Engineer: The surface in question is a patch of strands and neighbouring loops on a DUF2945 domain-containing protein from Actinomadura bangladeshensis, covered by a nanobody.

The target sequence is: MEQFSVGDHVRWNSEAGYVEGVIIKKHTKDVEYKGHMRRCSKDDPQYEIQSDKTDHVAMHKGKALTKL

The starting nanobody is: QVQLQESGGGLVQPGGSLRLSCAASGSTSSNYIMGWYRQTPGNQRELVATITGGGKINYADSLKGRFTISRENAENTVYLQMNSLKPEDTAIYYCKYILLNEYGPPLNYWGQGTQVTVSS

Predicted structure:
């Protein structure tokens, strides 16, 4: 399973097409995010990504991301 | 608040070089991502290069080998060395500072942009 680091530039597919951003945080333990518990582990982390074009921050598992 | 001052843009012939500078001041920290983005007319901004407070560097694939990001940590200044410039590199280049917060959302700051024009 490919893992990412803070600072990596990544792409994911959204309803509006591909979106790009920079990883700003890696979660390897369960975390509450926007009112919901997100399951995270060292083997299956989740990432916060700052969108390149907007102030939006998204959270995705590594399998949803492509390193650019 | 973080303030960004860009410089180094201008007009250059194809094959030429330019060095952009971006100095960050104000409420900065060692926990950041700084970088350069560019925007051509009619298009959205695209990432050029980034560097983290820890020194990790990332480049847009299409620009790898021609552009180099570097920094002076003591002065919170990043540089973009642009070599072998082509007409398609013509754009407004923006500095970006992402202030990372352990317990909250990031804060995003943009410079005003500096024009780079590559034309004979």
């Amino acid at each position: 399973m490919e893992q990412f680091s803070v600072g990596d530039h990544v792409r994911w597919n959204s309803e509006a097409g591909y979106v790009e951003g920079v990883i700003i945080k890696k979660h390897t333990k369960d975390v509450e995010y926007k009112g919901h518990m997100r399951r995270c582990s060292k083997d299956d982390p989740q990432y916060e990504i700052q969108s390149d074009k907007t102030d939006h921050v998204a959270m995705h598992k590594g399998k949803a991301l492509t390193k650019l | 608040q973080v303030q960004l001052q860009e410089s180094g843009g201008g007009l250059v012939q194809p094959g030429g070089s330019l060095r952009l500078s971006c100095a960050a001041s104000g409420s900065t920290s060692s926990n950041y991502i700084m970088g350069w983005y560019r925007q051509t007319p009619g298009n959205q901004r695209e990432l050029v290069a980034t560097i983290t407070g820890g020194g990790k560097i990332n480049y847009a694939d299409s620009l790898k080998g021609r552009f180099t990001i570097s920094r002076e940590n003591a002065e919170n200044t990043v540089y973009l060395q642009m070599n072998s410039l082509k007409p398609e590199d013509t754009a407004i280049y923006y500095c970006k500072y992402i202030l990372l917060n352990e317990y909250g959302p990031p804060l995003n700051y943009w410079g005003q942009g500096t024009q780079v024009t590559v034309s004979s």

Analyst: Nothing here is measured: all structures and effects on binding are model predictions. Numbering runs sequentially along each chain, without an antibody scheme. The nanobody meets the target with its CDR loops and part of its framework.

Engineer: The first design changes binder N58→Y in CDR2 and I98→M in CDR3. N58 only grazes target G7, D8, H9 and K67, and I98 grazes target I24 and Q50. What happens?

Analyst: The pair is predicted to improve binding and becomes the running best. Y58 rests against target H9 and L68, M98 against Q50, and binder K56 gains a hydrogen bond to target V6's backbone. Longer side chains probably fill loose spaces, though neither change can take sole credit.

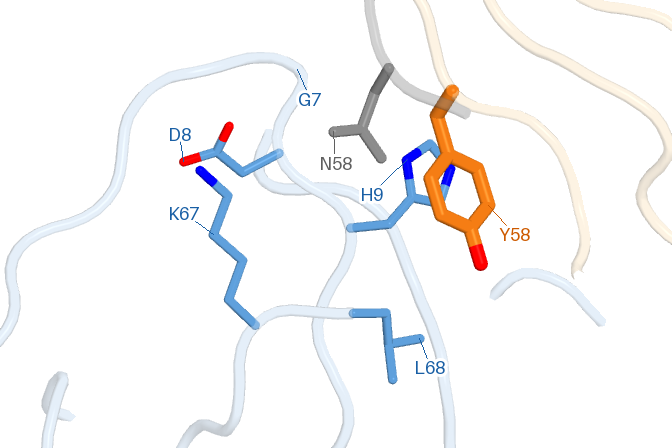
Binder N58→Y, with the old side chain gray, the new one orange, and target G7, D8, H9, K67 and L68 blue. Each close-up shows one of several predicted models, with close polar atoms joined by dashes; the discussion ignores those that don't recur across predictions.

Engineer: On that background, what about I33→G in CDR1 with N108→H in CDR3? I33 leans on target V22, and N108 skims target Q50.

Analyst: Computed binding goes down sharply, and the nanobody has no reliable placement. Glycine removes the side chain covering V22, which may matter, but the histidine could also be responsible.

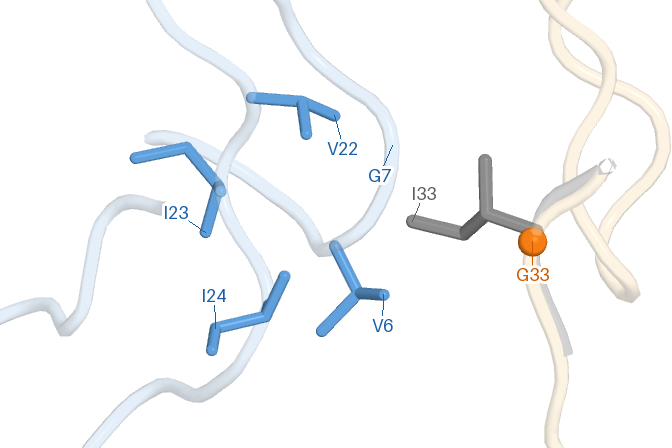
I33→G laid onto the earlier pose, near target V6, G7, V22, I23 and I24.

Engineer: And Y58→Q with G104→D? Y58 lies against target H9 and L68, while G104 in CDR3 has a backbone hydrogen bond with target K25.

Analyst: This design underperforms badly in silico, with no trustworthy pose. Losing the ring or glycine's flexibility could explain it.

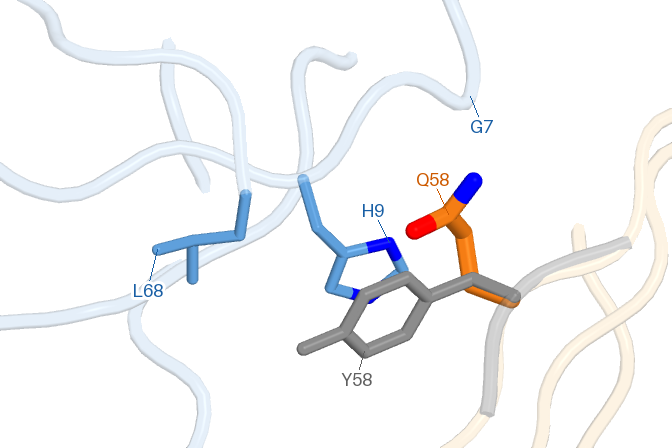
Y58→Q laid onto the earlier pose, near target G7, H9 and L68.

Engineer: What does M98→H do alone? The methionine sits against target Q50.

Analyst: It is predicted to destabilize the complex greatly. Histidine still meets Q50, but binder E102 loses its backbone hydrogen bond with target K25. A rigid, polar ring may fit less well than flexible methionine and disturb CDR3.

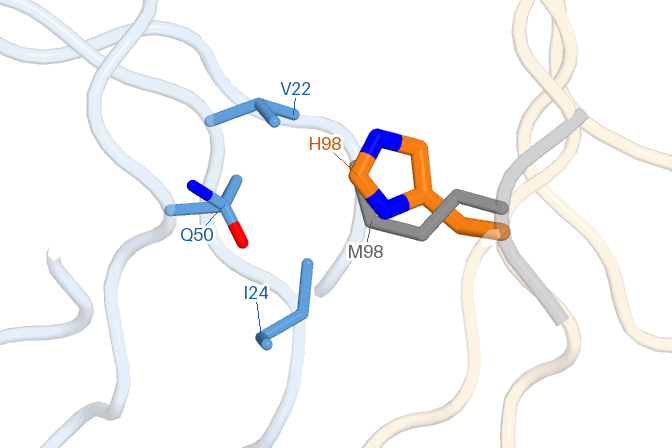
M98→H, with target V22, I24 and Q50.

Engineer: Consider K56→E in CDR2 with E102→G in CDR3. K56 forms a salt bridge with target D8, hydrogen bonds to V6's backbone and touches G7. E102 has that backbone bond with K25.

Analyst: These changes are expected to hurt a great deal. The nanobody adopts a different pose, where E56 pairs with target K25 and G102 merely brushes target D52, K53 and T54. Repulsion from D8 plausibly disfavors the original pose, and a new salt bridge need not mean a better complex.

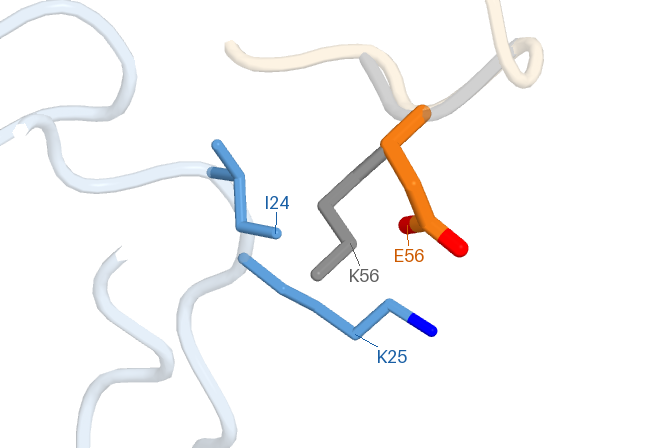
K56→E, with the old binder laid onto the new pose, near target I24 and K25.

Engineer: How about Y58→H with K96→Y? Y58 covers target H9 and L68, and K96 in CDR3 hardly reaches target Q50.

Analyst: Computed binding falls steeply. H58 keeps both partners, but Y96 finds no steady contact. Binder N101 loses its backbone bond with target K25, and framework L47 leaves target D52. The bulky tyrosine may unsettle CDR3, or the smaller ring at 58 may fit less well.

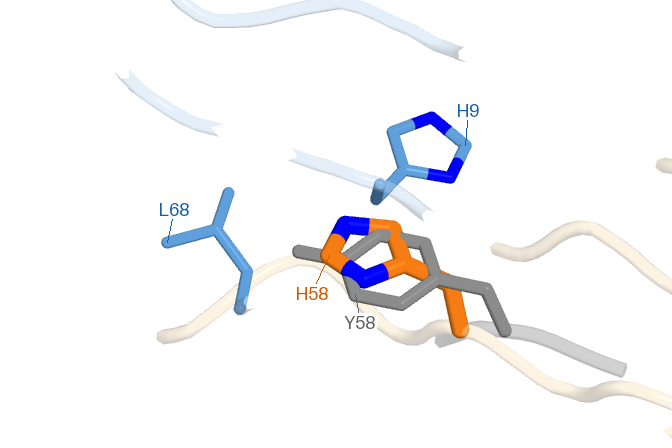
Y58→H, with target H9 and L68.

Engineer: Suppose Y58→F comes with M98→Q, altering the residues against target H9 and L68 and against target Q50.

Analyst: That is predicted to impair binding severely, leaving the pose uncertain. Phenylalanine keeps a ring but drops the hydroxyl, while glutamine makes 98 polar. Either could be the cost.

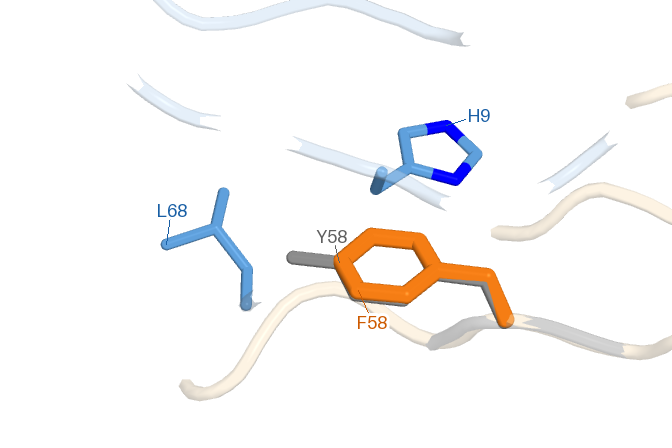
Y58→F laid onto the earlier pose, near target H9 and L68.

Engineer: What about N101→D and G104→F in CDR3? Both old residues make backbone hydrogen bonds with target K25.

Analyst: The design outperforms the running best in silico and replaces it, so both changes carry forward. D101 and F104 keep those bonds, so the contacts don't explain the gain. A negative charge may suit the lysine's surroundings, and phenylalanine may restrict the loop, but neither effect is isolated.

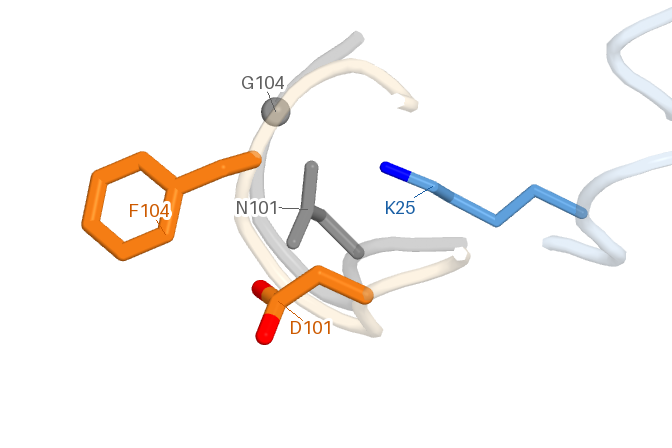
N101→D and G104→F, with target K25.

Engineer: Now take Y58→N and M98→I, restoring the starting residues. Y58 contacts target H9 and L68, and M98 touches target V22 as well as Q50.

Analyst: Reverting both is expected to hurt heavily. N58 only skims its neighbours, and I98 keeps Q50 but not V22. Binder K56 loses its bond to target V6 and sits near the like charge of target K67. Framework hydrogen bonds appear with target D52 and K53, but apparently cannot offset the looser fit.

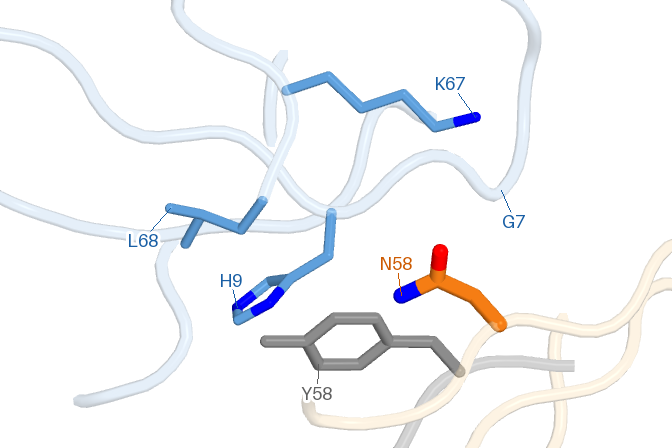
Y58→N, with target G7, H9, K67 and L68.

Engineer: And T52→V with Y58→E, both in CDR2? Binder T52 lightly touches target V6 and G7, and Y58 rests on H9 and L68.

Analyst: Computed binding drops far below the running best, with no dependable pose. Glutamate removes the ring and may bring negative charge too near target D8, although valine's share is unknown.

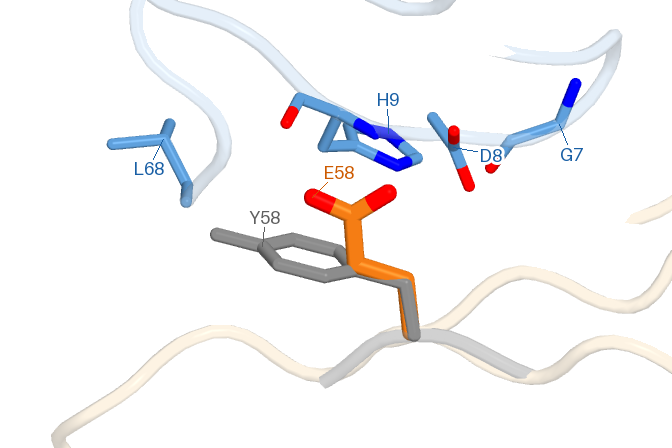
Y58→E laid onto the earlier pose, near target G7, D8, H9 and L68.

Engineer: What about Y58→N by itself, replacing the ring against target H9 and L68?

Analyst: It underperforms in silico, though less than the double reversion. N58 makes only glancing contacts, binder T50 loses target H9, and binder K56 loses V6 and G7. Tyrosine therefore seems to seat the surrounding CDR2. The larger loss when M98→I is added suggests that methionine contributes too.

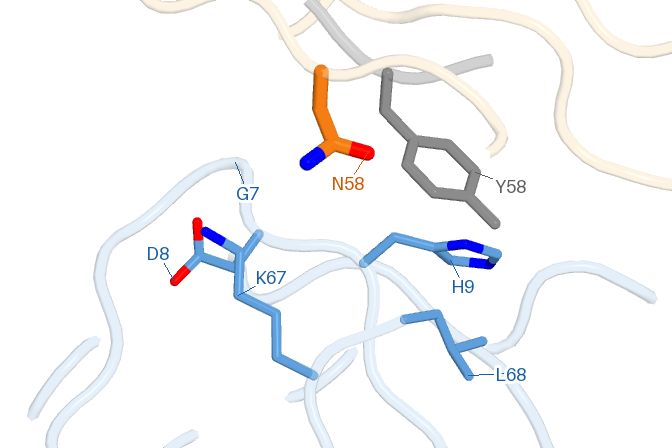
Y58→N, with target G7, D8, H9, K67 and L68.

Engineer: Take T50→V in CDR2 with N108→D. Binder T50 presses against target H9, while N108 skims target Q50.

Analyst: The pair is predicted to destabilize the complex strongly, and no clear pose emerges. Valine removes a hydroxyl, and aspartate swaps an amide for a charge. Which matters is unresolved.

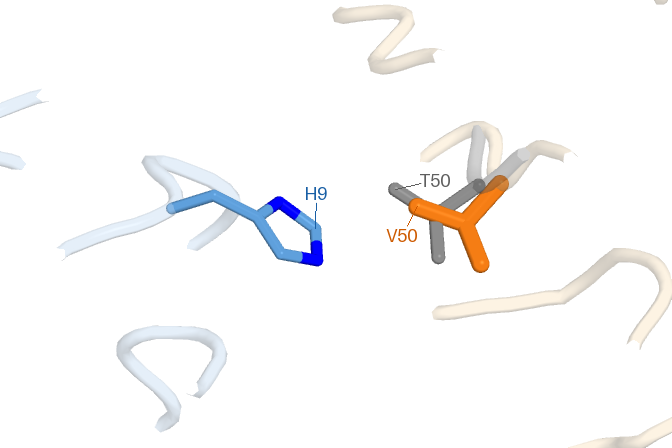
T50→V laid onto the earlier pose, near target H9.

Engineer: How do K56→N and E102→D fare? K56 hydrogen bonds to target S5 and V6, touches G7 and pairs with D8. E102 has its backbone bond with target K25.

Analyst: They are predicted to impair binding. N56 keeps V6 and G7 but loses S5, and an ordinary hydrogen bond replaces the D8 salt bridge. D102 scarcely reaches K25. Both weakened attachments probably contribute.

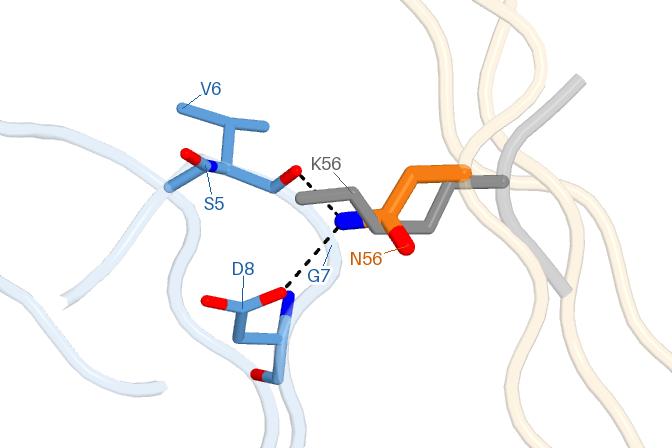
K56→N, with target S5, V6, G7 and D8.

Engineer: What of Y58→T with F104→E? Y58 lies on target H9 and L68, and F104 bonds through the backbone with target K25.

Analyst: This design underperforms by a wide margin in silico, without a settled pose. Threonine is probably too short to replace the ring, which leaves glutamate's own effect unclear.

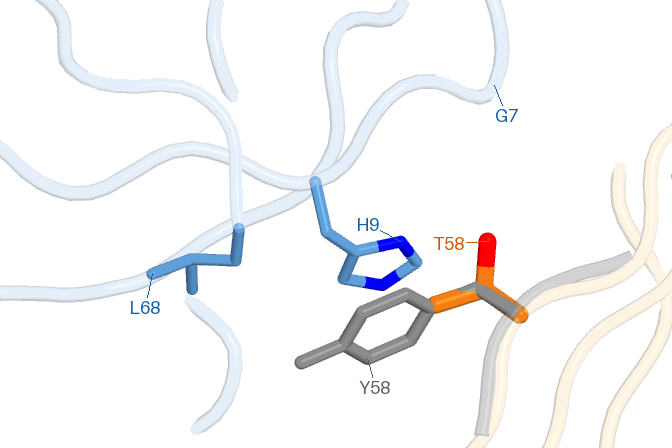
Y58→T laid onto the earlier pose, near target G7, H9 and L68.

Engineer: And I33→L with K56→N? In the running best, I33 only brushes target V6, G7 and V22 through I24, while K56 engages target S5 through D8.

Analyst: Computed binding goes down substantially. L33 sits against V22, but N56 again gives up S5 and the salt bridge. The loss exceeds that of the other N56 design, hinting that leucine's shape is costly despite its closer contact, though it is not isolated.

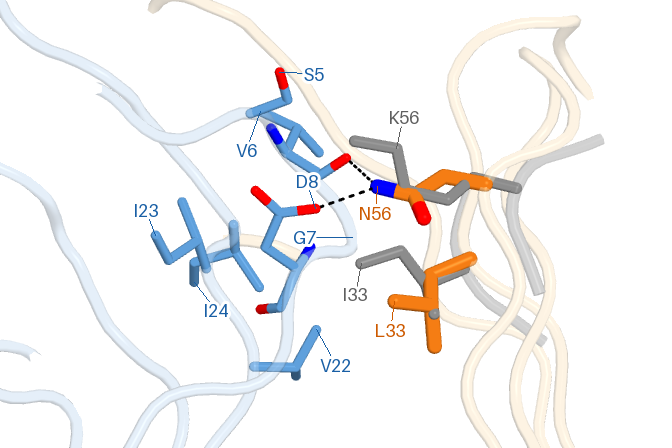
K56→N and I33→L, with target S5 through D8 and V22 through I24.

Engineer: What about Y58→S with L100→F? Y58 covers target H9 and L68, and L100 in CDR3 leans on target I24.

Analyst: A large drop in binding is predicted, and the placement is unreliable. Serine likely leaves a gap at H9, while phenylalanine may crowd I24.

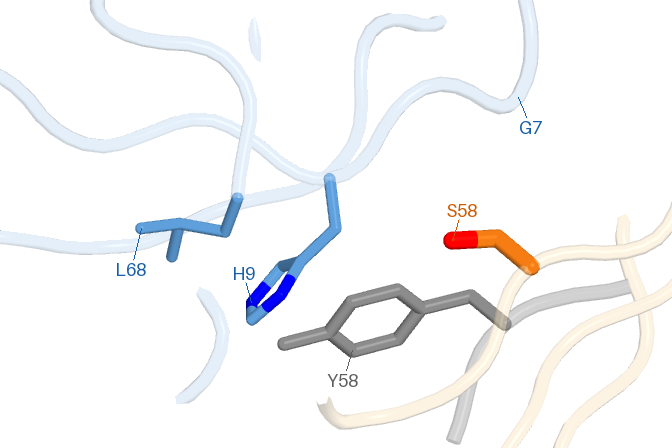
Y58→S, with target G7, H9 and L68.

Engineer: And P106→V alone? This CDR3 proline rests against target I24.

Analyst: It is predicted to stabilize the complex and becomes the running best. V106 also meets I24, so the contacts alone don't explain the gain. Valine may fit that hydrophobic strand residue better, or release proline's constraint on the backbone.

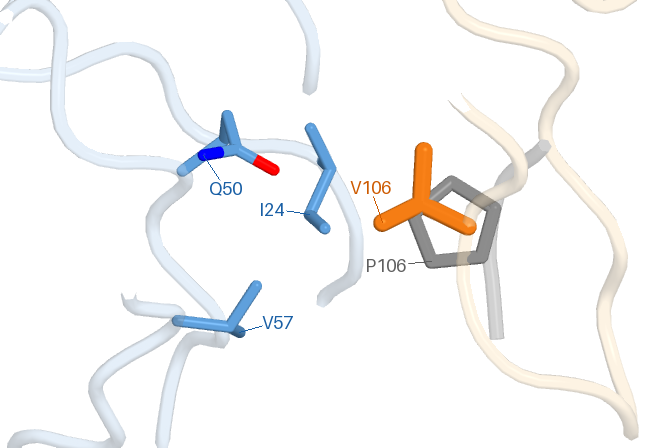
P106→V, with target I24, Q50 and V57.

Engineer: Which design is best overall?

Analyst: That one, carrying N58→Y, I98→M, N101→D, G104→F and P106→V. It far outperforms the start in silico, with a confidently modelled interface.

Its sequence is: QVQLQESGGGLVQPGGSLRLSCAASGSTSSNYIMGWYRQTPGNQRELVATITGGGKIYYADSLKGRFTISRENAENTVYLQMNSLKPEDTAIYYCKYMLLDEYFPVLNYWGQGTQVTVSS

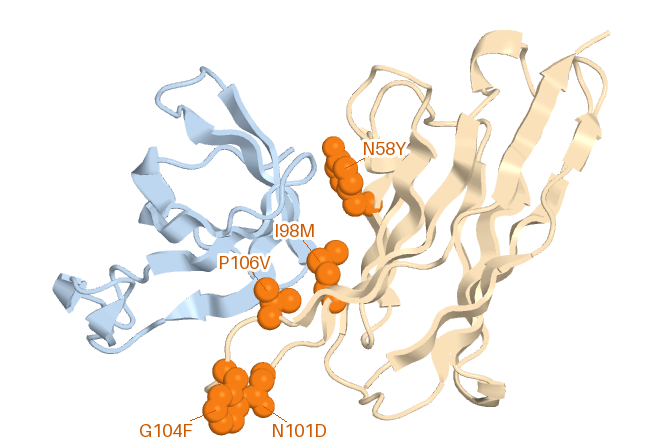
The whole final complex, with the target pale blue, the binder pale orange and side chains that differ from the start as orange spheres.

Engineer: So what does this target want from a binder?

Analyst: In CDR2, the predictions favor tyrosine at 58 against target H9 and L68, and lysine at 56 facing D8, with binder T50 also on H9. Along the strand holding target V22 and I24, they favor hydrophobic side chains: binder I33, L100, V106 and a flexible M98 that also reaches target Q50. Binder D101, E102 and F104 hold target K25 through backbone hydrogen bonds, so loop shape probably matters there. Binder N108 hydrogen bonds to target Q50, while framework Y37, Q44 and L47 cover target D52, K53 and H9.

The predictions argue most directly against asparagine at 58 and histidine at 98. Evidence from paired changes also discourages other replacements for Y58, removing or reversing the charge at 56, and losing CDR3's backbone bonds with target K25.